Engineer: The target is an RrF2 family transcriptional regulator from Bacillota: MNKSTDYAIRILLYLGTKEGVWNTGDISKAMKIPEREASSLLKELTSVEVLKSTRGKHGGYTLSRNLENISMYDVISWTTKDTQIHACLKHPDECSRNYTESCKVRKCFRDLQVLVENKLQSITLDEFI

The starting nanobody, numbered sequentially along the chain, is: QVQLQESGGGLVQAGGSLRLSCAVSGSSFSSLIMDWYRQAPGKQRELVASLDTDGDTYYADSVKGRFTITRDNAKNTVYLQMNSLKPEDTAVYYCHARPEFGDKLPGHYRYWGQGTQVTVSS

The predicted pose of the binder on its target:
Amino acid sequence: MNKSTDYAIRILLYLGTKEGVWNTGDISKAMKIPEREASSLLKELTSVEVLKSTRGKHGGYTLSRNLENISMYDVISWTTKDTQIHACLKHPDECSRNYTESCKVRKCFRDLQVLVENKLQSITLDEFI
Amino acid sequence: QVQLQESGGGLVQAGGSLRLSCAVSGSSFSSLIMDWYRQAPGKQRELVASLDTDGDTYYADSVKGRFTITRDNAKNTVYLQMNSLKPEDTAVYYCHARPEFGDKLPGHYRYWGQGTQVTVSS
């Protein structure tokens, strides 16, 4: 799990367990996240509409949905570029062998990838509070 | 916001066939992975079939060779063709849509249909 995923989980758990609107500084201090990283992630999470931002002197961030409706699948998707367990799933022509063997090996990794994705969807953030 | 509505369920004799349909409304249908799940009484919901945006498929072992998932991007509809049905296939079948893993699209809700009952009599 990369640092962005870990930080995003902290932000979402914080906002999901606190009432009110919280600014970047509050979240950074409470969750021990460098302010620059917190600012970047808050913008990213707002762009995918899991957070709402409120402007102004007392503005900040709130969740757009309950933690039970945010899965590990979602958080990893928002914070990670490379989500495939094997390169041939992204680039079929990079499978190493003849077409017949490549199809069987790729199918094996495809099936495994789907099972991993299914499991990650079943893990919701409300499980960590 | 994506909305899903299943149809095509019903009562069928063992060995028979049924085709489920799932109409998908909202943007980005062609960029969504489409899944079919089922849940029998007293059992956990299980993944039955999955179809990604490149046409790659997944099938649970219990349905391989009998079920076929397809999509029609022009009609924003996904299908589950179920052949050689068994009493064990009796369940509520749910259509499910998700963005590709790693995709940063809005619509991070679990997009579930209401379900359609399939009952296979012996």

Analyst: All structures and effects here come from computation, not from experiment.

Engineer: What happens with D to N at position 56, in CDR2, and L to F at position 105, in CDR3?

Analyst: The pair is predicted to be beneficial and becomes the reference. N56 still rests against target R110 but loses the salt bridge to target R106, and neither side chain at 105 makes lasting contact. Elsewhere, binder R110 gains bonds to target S71 and D74, while binder K64 loses its bridge to target D111. The benefit may be indirect.

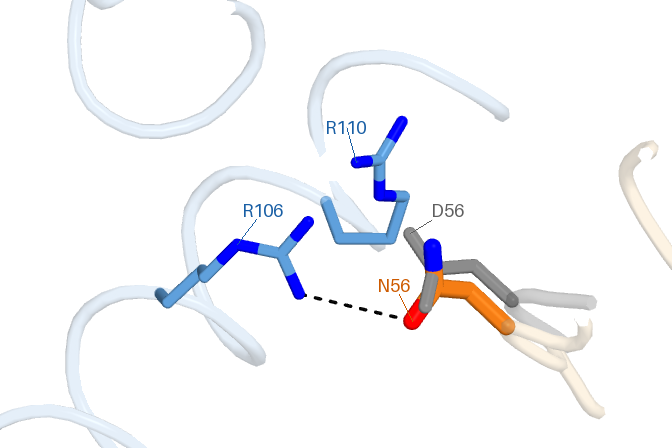
D to N at position 56 near target R106 and R110, with the old side chain gray, the new one orange and the target blue. Dashes in these pictures mark polar contacts in a single prediction; the text goes by what most predictions agree on, which may be fewer bonds.

Engineer: And in CDR3, E to P at position 100, K to R at position 104 and G to M at position 107?

Analyst: This design ranks higher, so all three carry forward. R104 keeps the salt bridge to target E44 and adds a hydrogen bond to the backbone of target W78, which suits arginine's multiple donors. Positions 100 and 107 only graze the target, before and after. Proline might stiffen the loop, but no substitution can be credited alone.

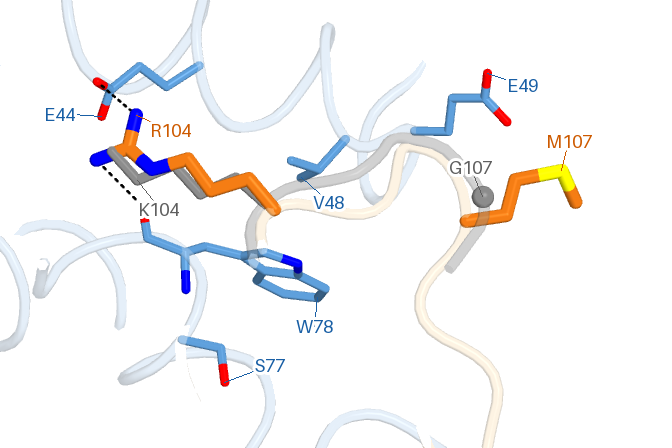
K to R at position 104 and G to M at position 107, with target E44, V48, E49, S77 and W78.

Engineer: What about N to Q at position 56, Y to M at position 58 and Y to F at position 109?

Analyst: Predicted affinity decreases, and the reference stays. Q56 still meets target R110, M58 covers target D111, V114 and L115 as the tyrosine did, and F109 newly touches target R65. Binder R110 loses its hydrogen bond to target S71. Flexible methionine may fit less snugly than a ring, though the contacts don't settle the cause.

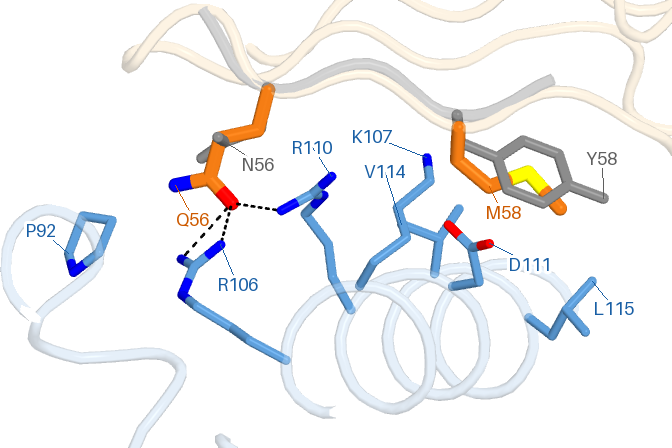
Y to M at position 58 and N to Q at position 56, with target R110, D111, V114 and L115.

Engineer: Suppose we make S to R at position 50, in CDR2, and R to G at position 98, in CDR3?

Analyst: That is predicted to be strongly deleterious, leaving no reliable binding pose. Binder R98 hydrogen-bonds to target Y73 and pairs with target E117, and glycine can do neither. S50 only brushes target V114, where a bulky arginine may not fit. Either could be responsible.

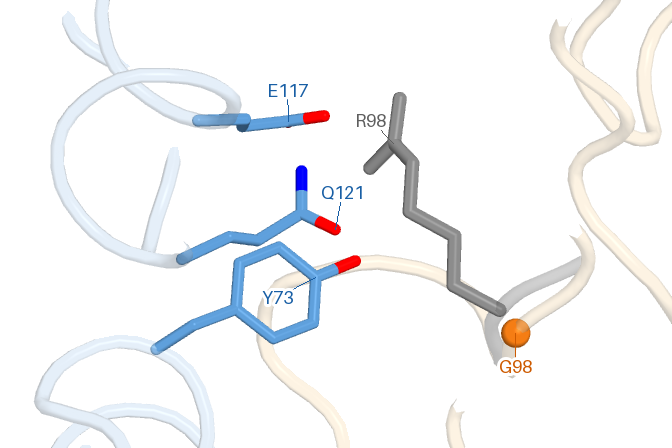
R to G at position 98, overlaid on the earlier pose, with target Y73, E117 and Q121.

Engineer: How do P to T at position 106 and Y to F at position 109 fare?

Analyst: They are predicted to be neutral and are not kept. T106 gives up proline's contact with target E49, while F109 settles against target E49, V50, R65 and W78, where tyrosine had no stable partner. The changes may offset each other, or this patch may contribute little.

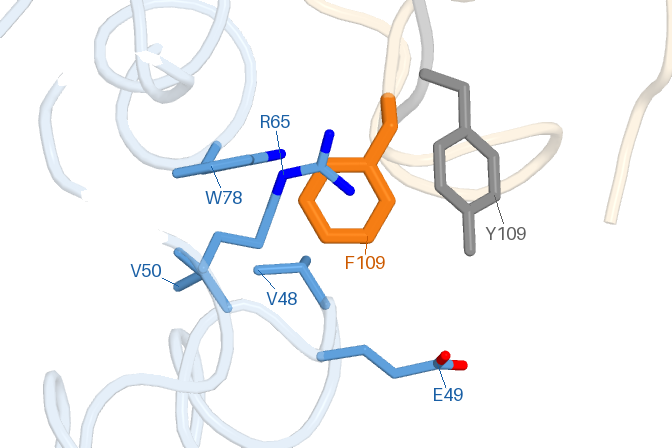
Y to F at position 109, with target V48, E49, V50, R65 and W78.

Engineer: And S to T at position 28, in CDR1, with P to A at position 106?

Analyst: The design ranks about level with the reference, which stays. Position 28 holds no lasting contact either way. Residue 106 moves from target E49 to target Y73, and binder R104 and F105 reach target V48, suggesting a loop rearrangement without net benefit.

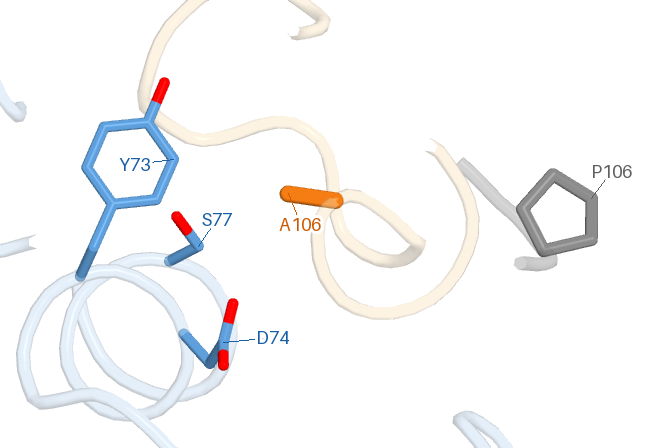
P to A at position 106, with the old binder overlaid on the new pose, near target Y73, D74 and S77.

Engineer: What if P to A at position 106 comes with Y to L at position 109?

Analyst: Predicted affinity increases, making this the reference. Neither new residue keeps a contact, and proline's contact with target E49 is gone. However, binder F105 now lies against target S47 and V48, and the backbone of binder R104 bonds to target W78. Binder M107 also sits on target Y73, D74, S77 and W78 here. Since A106 was neutral alongside T28, L109 may help CDR3 settle, alone or together with A106.

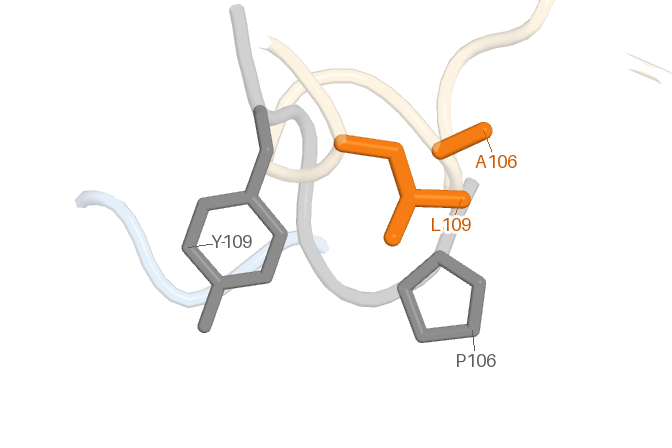
P to A at position 106 and Y to L at position 109, with the old binder overlaid on the new pose and no target residue close enough to draw.

Engineer: What do F to Y at position 101 and M to L at position 107 do?

Analyst: The design is far inferior by the score and has no dependable pose. Binder F101 nestles among target Y73, I76, T83, E117 and L120, a partly hydrophobic site that may lack room for a hydroxyl. Branched leucine might also fail to follow methionine's path over target Y73, D74, S77 and W78.

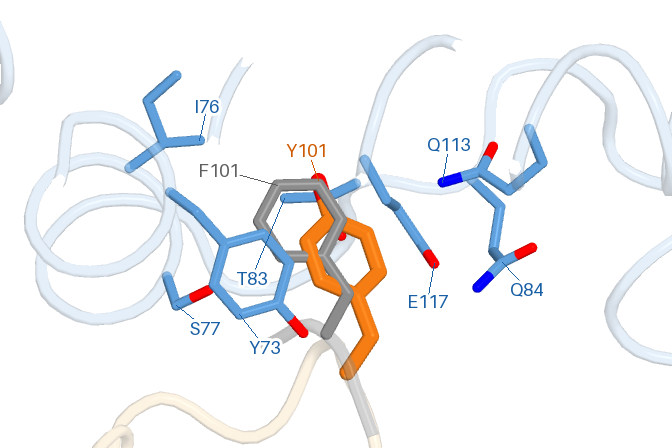
F to Y at position 101, with target Y73, I76, T83 and E117.

Engineer: And S to M at position 50 with F to E at position 101?

Analyst: They are predicted to be very harmful, and no convincing complex emerges. Glutamate replaces the ring with a negative charge near target E117, plausibly adding repulsion to lost packing. Methionine may also crowd target V114, which serine only skims.

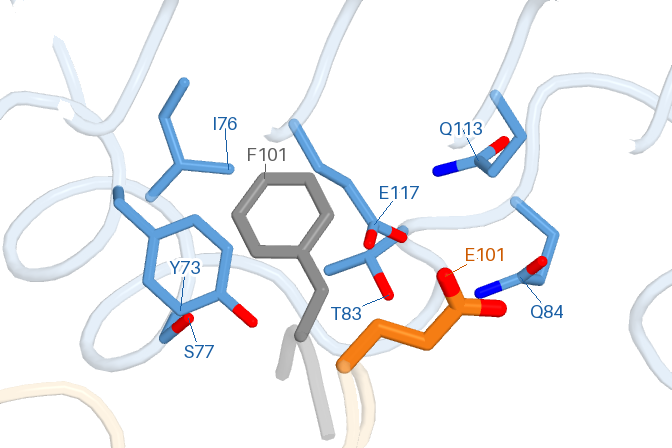
F to E at position 101, overlaid on the earlier pose, with target Y73, I76, T83 and E117.

Engineer: How about G to M at position 102 and F to G at position 105?

Analyst: This ranks far lower, with an unresolved binding mode. The backbone of binder G102 bonds to target S77, an approach a side chain might obstruct. Glycine at 105 also removes the ring that covers target S47 and V48.

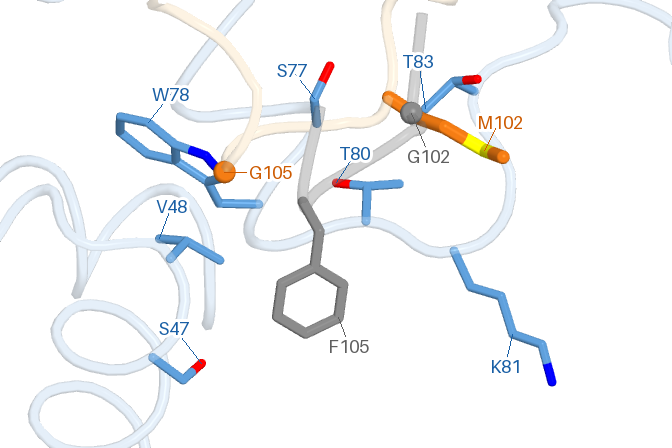
G to M at position 102 and F to G at position 105, overlaid on the earlier pose, with target S47, V48 and S77.

Engineer: What follows from F to L at position 101, R to K at position 104 and M to G at position 107?

Analyst: Predicted affinity falls. L101 keeps the backbone bonds to target Y73 and T83 but no longer reaches target L120. K104 retains the bridge to target E44 without the bond to target W78. G107 trades methionine's packing for a backbone bond to target R65, and binder F105 leaves target S47 and V48. The loop still docks, apparently less snugly.

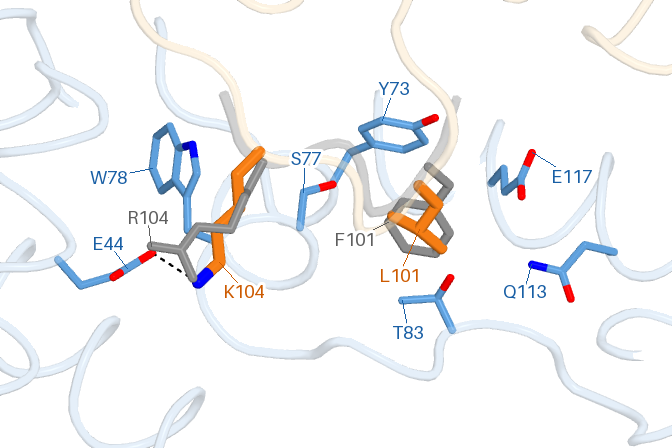
F to L at position 101 and R to K at position 104, with target E44, Y73, W78 and T83.

Engineer: Consider Y to V at position 58, F to W at position 101 and R to W at position 104.

Analyst: Together they are predicted to be severely deleterious, and the pose becomes uncertain. Valine is probably too short to span target D111, V114 and L115 as tyrosine does. W101 may overfill the phenylalanine site, and W104 cannot form a salt bridge with target E44.

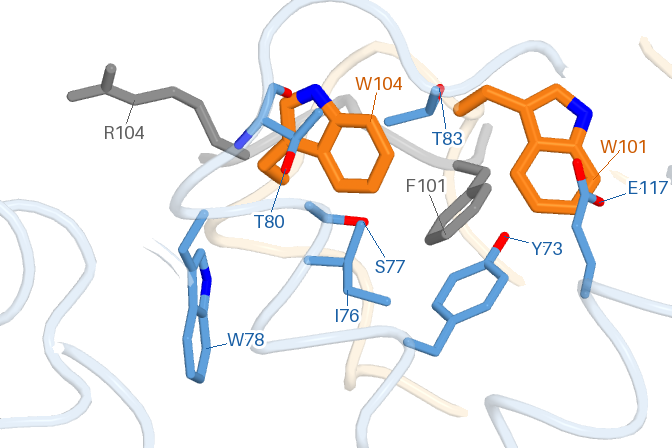
F to W at position 101 and R to W at position 104, overlaid on the earlier pose, with target Y73, I76, W78 and E117.

Engineer: And R to M at position 98 with R to W at position 104?

Analyst: The design ranks much lower, without a trustworthy pose. Both substitutions remove a positive charge, at 98 opposite target E117 and at 104 opposite target E44. Hydrophobic bulk seems a poor replacement, though the individual costs are unknown.

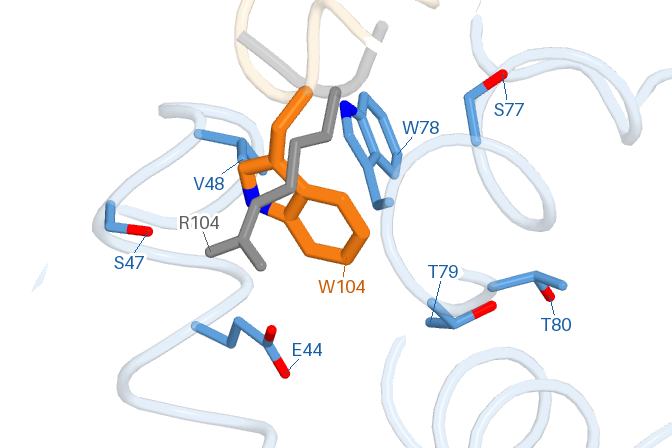
R to W at position 104, overlaid on the earlier pose, with target E44, V48 and W78.

Engineer: What about T to K at position 57, in CDR2, and D to E at position 103, in CDR3?

Analyst: They are predicted to be harmful. K57 keeps the backbone bond to target K107, but brings like charges close. E103 only grazes target S77, as aspartate did. Binder F105 loses target S47 and V48, so a CDR3 shift may contribute.

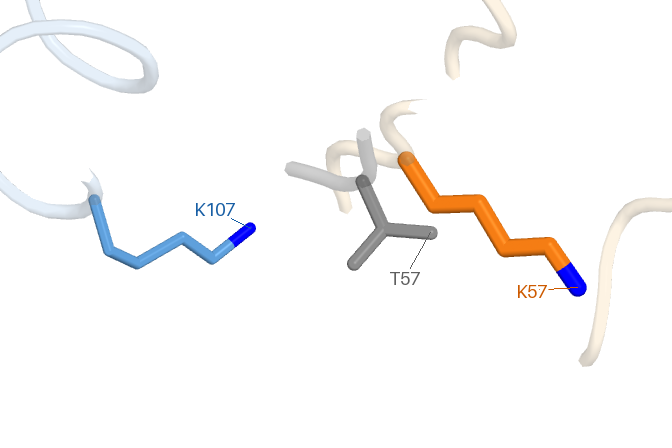
T to K at position 57, with target K107.

Engineer: And N to D at position 56 with M to G at position 107?

Analyst: This is inferior by the score, although D56 restores the salt bridge to target R106. G107 gives up methionine's packing, binder H108 moves onto target D74 and W78, and the backbone bonds from binder P99 and F101 to target Y73 disappear. Methionine may therefore brace the loop, though it isn't changed alone.

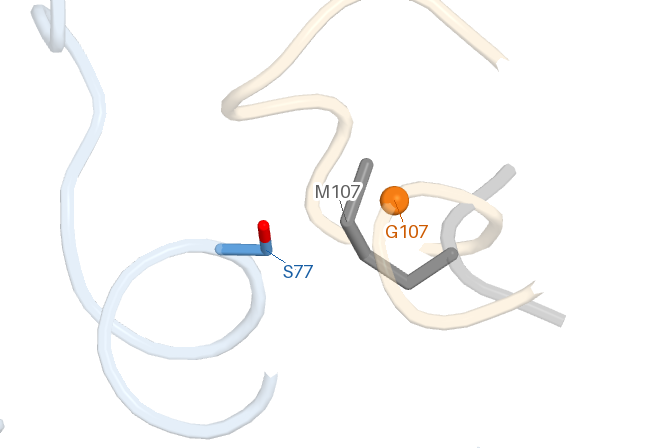
M to G at position 107, with the old binder overlaid on the new pose, near target S77.

Engineer: Which design stands best overall?

Analyst: The reference carrying N56, P100, R104, F105, A106, M107 and L109 ranks far above the start, with a confidently predicted interface: QVQLQESGGGLVQAGGSLRLSCAVSGSSFSSLIMDWYRQAPGKQRELVASLDTDGNTYYADSVKGRFTITRDNAKNTVYLQMNSLKPEDTAVYYCHARPPFGDRFAMHLRYWGQGTQVTVSS

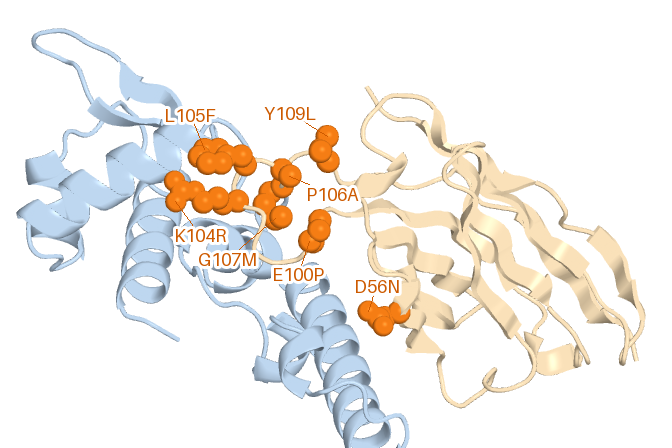
The final complex, with the target pale blue, the binder pale orange and side chains that differ from the start as orange spheres.

Engineer: So what does this target want from a binder?

Analyst: The predictions favor a CDR3 fitted closely to a mostly helical surface. That means phenylalanine at 101 beside target Y73, I76 and L120, glycine at 102 by target S77, and hydrophobic cover from binder F105 on target V48 and binder M107 on target W78. Arginines at 98, 104 and 110 pair with target E117, E44 and D74, respectively. Outside CDR3, binder Y58 covers target V114 and L115, while framework Y37 and L47 meet target N118.

The predictions disfavor designs that remove the charges at 98 or 104, replace F101, enlarge S50 or G102, or strip the side chain at 105 or 107. These substitutions all come in combinations, so each warning is an inference. Extra contacts, as with F109 or D56, don't by themselves ensure higher predicted affinity.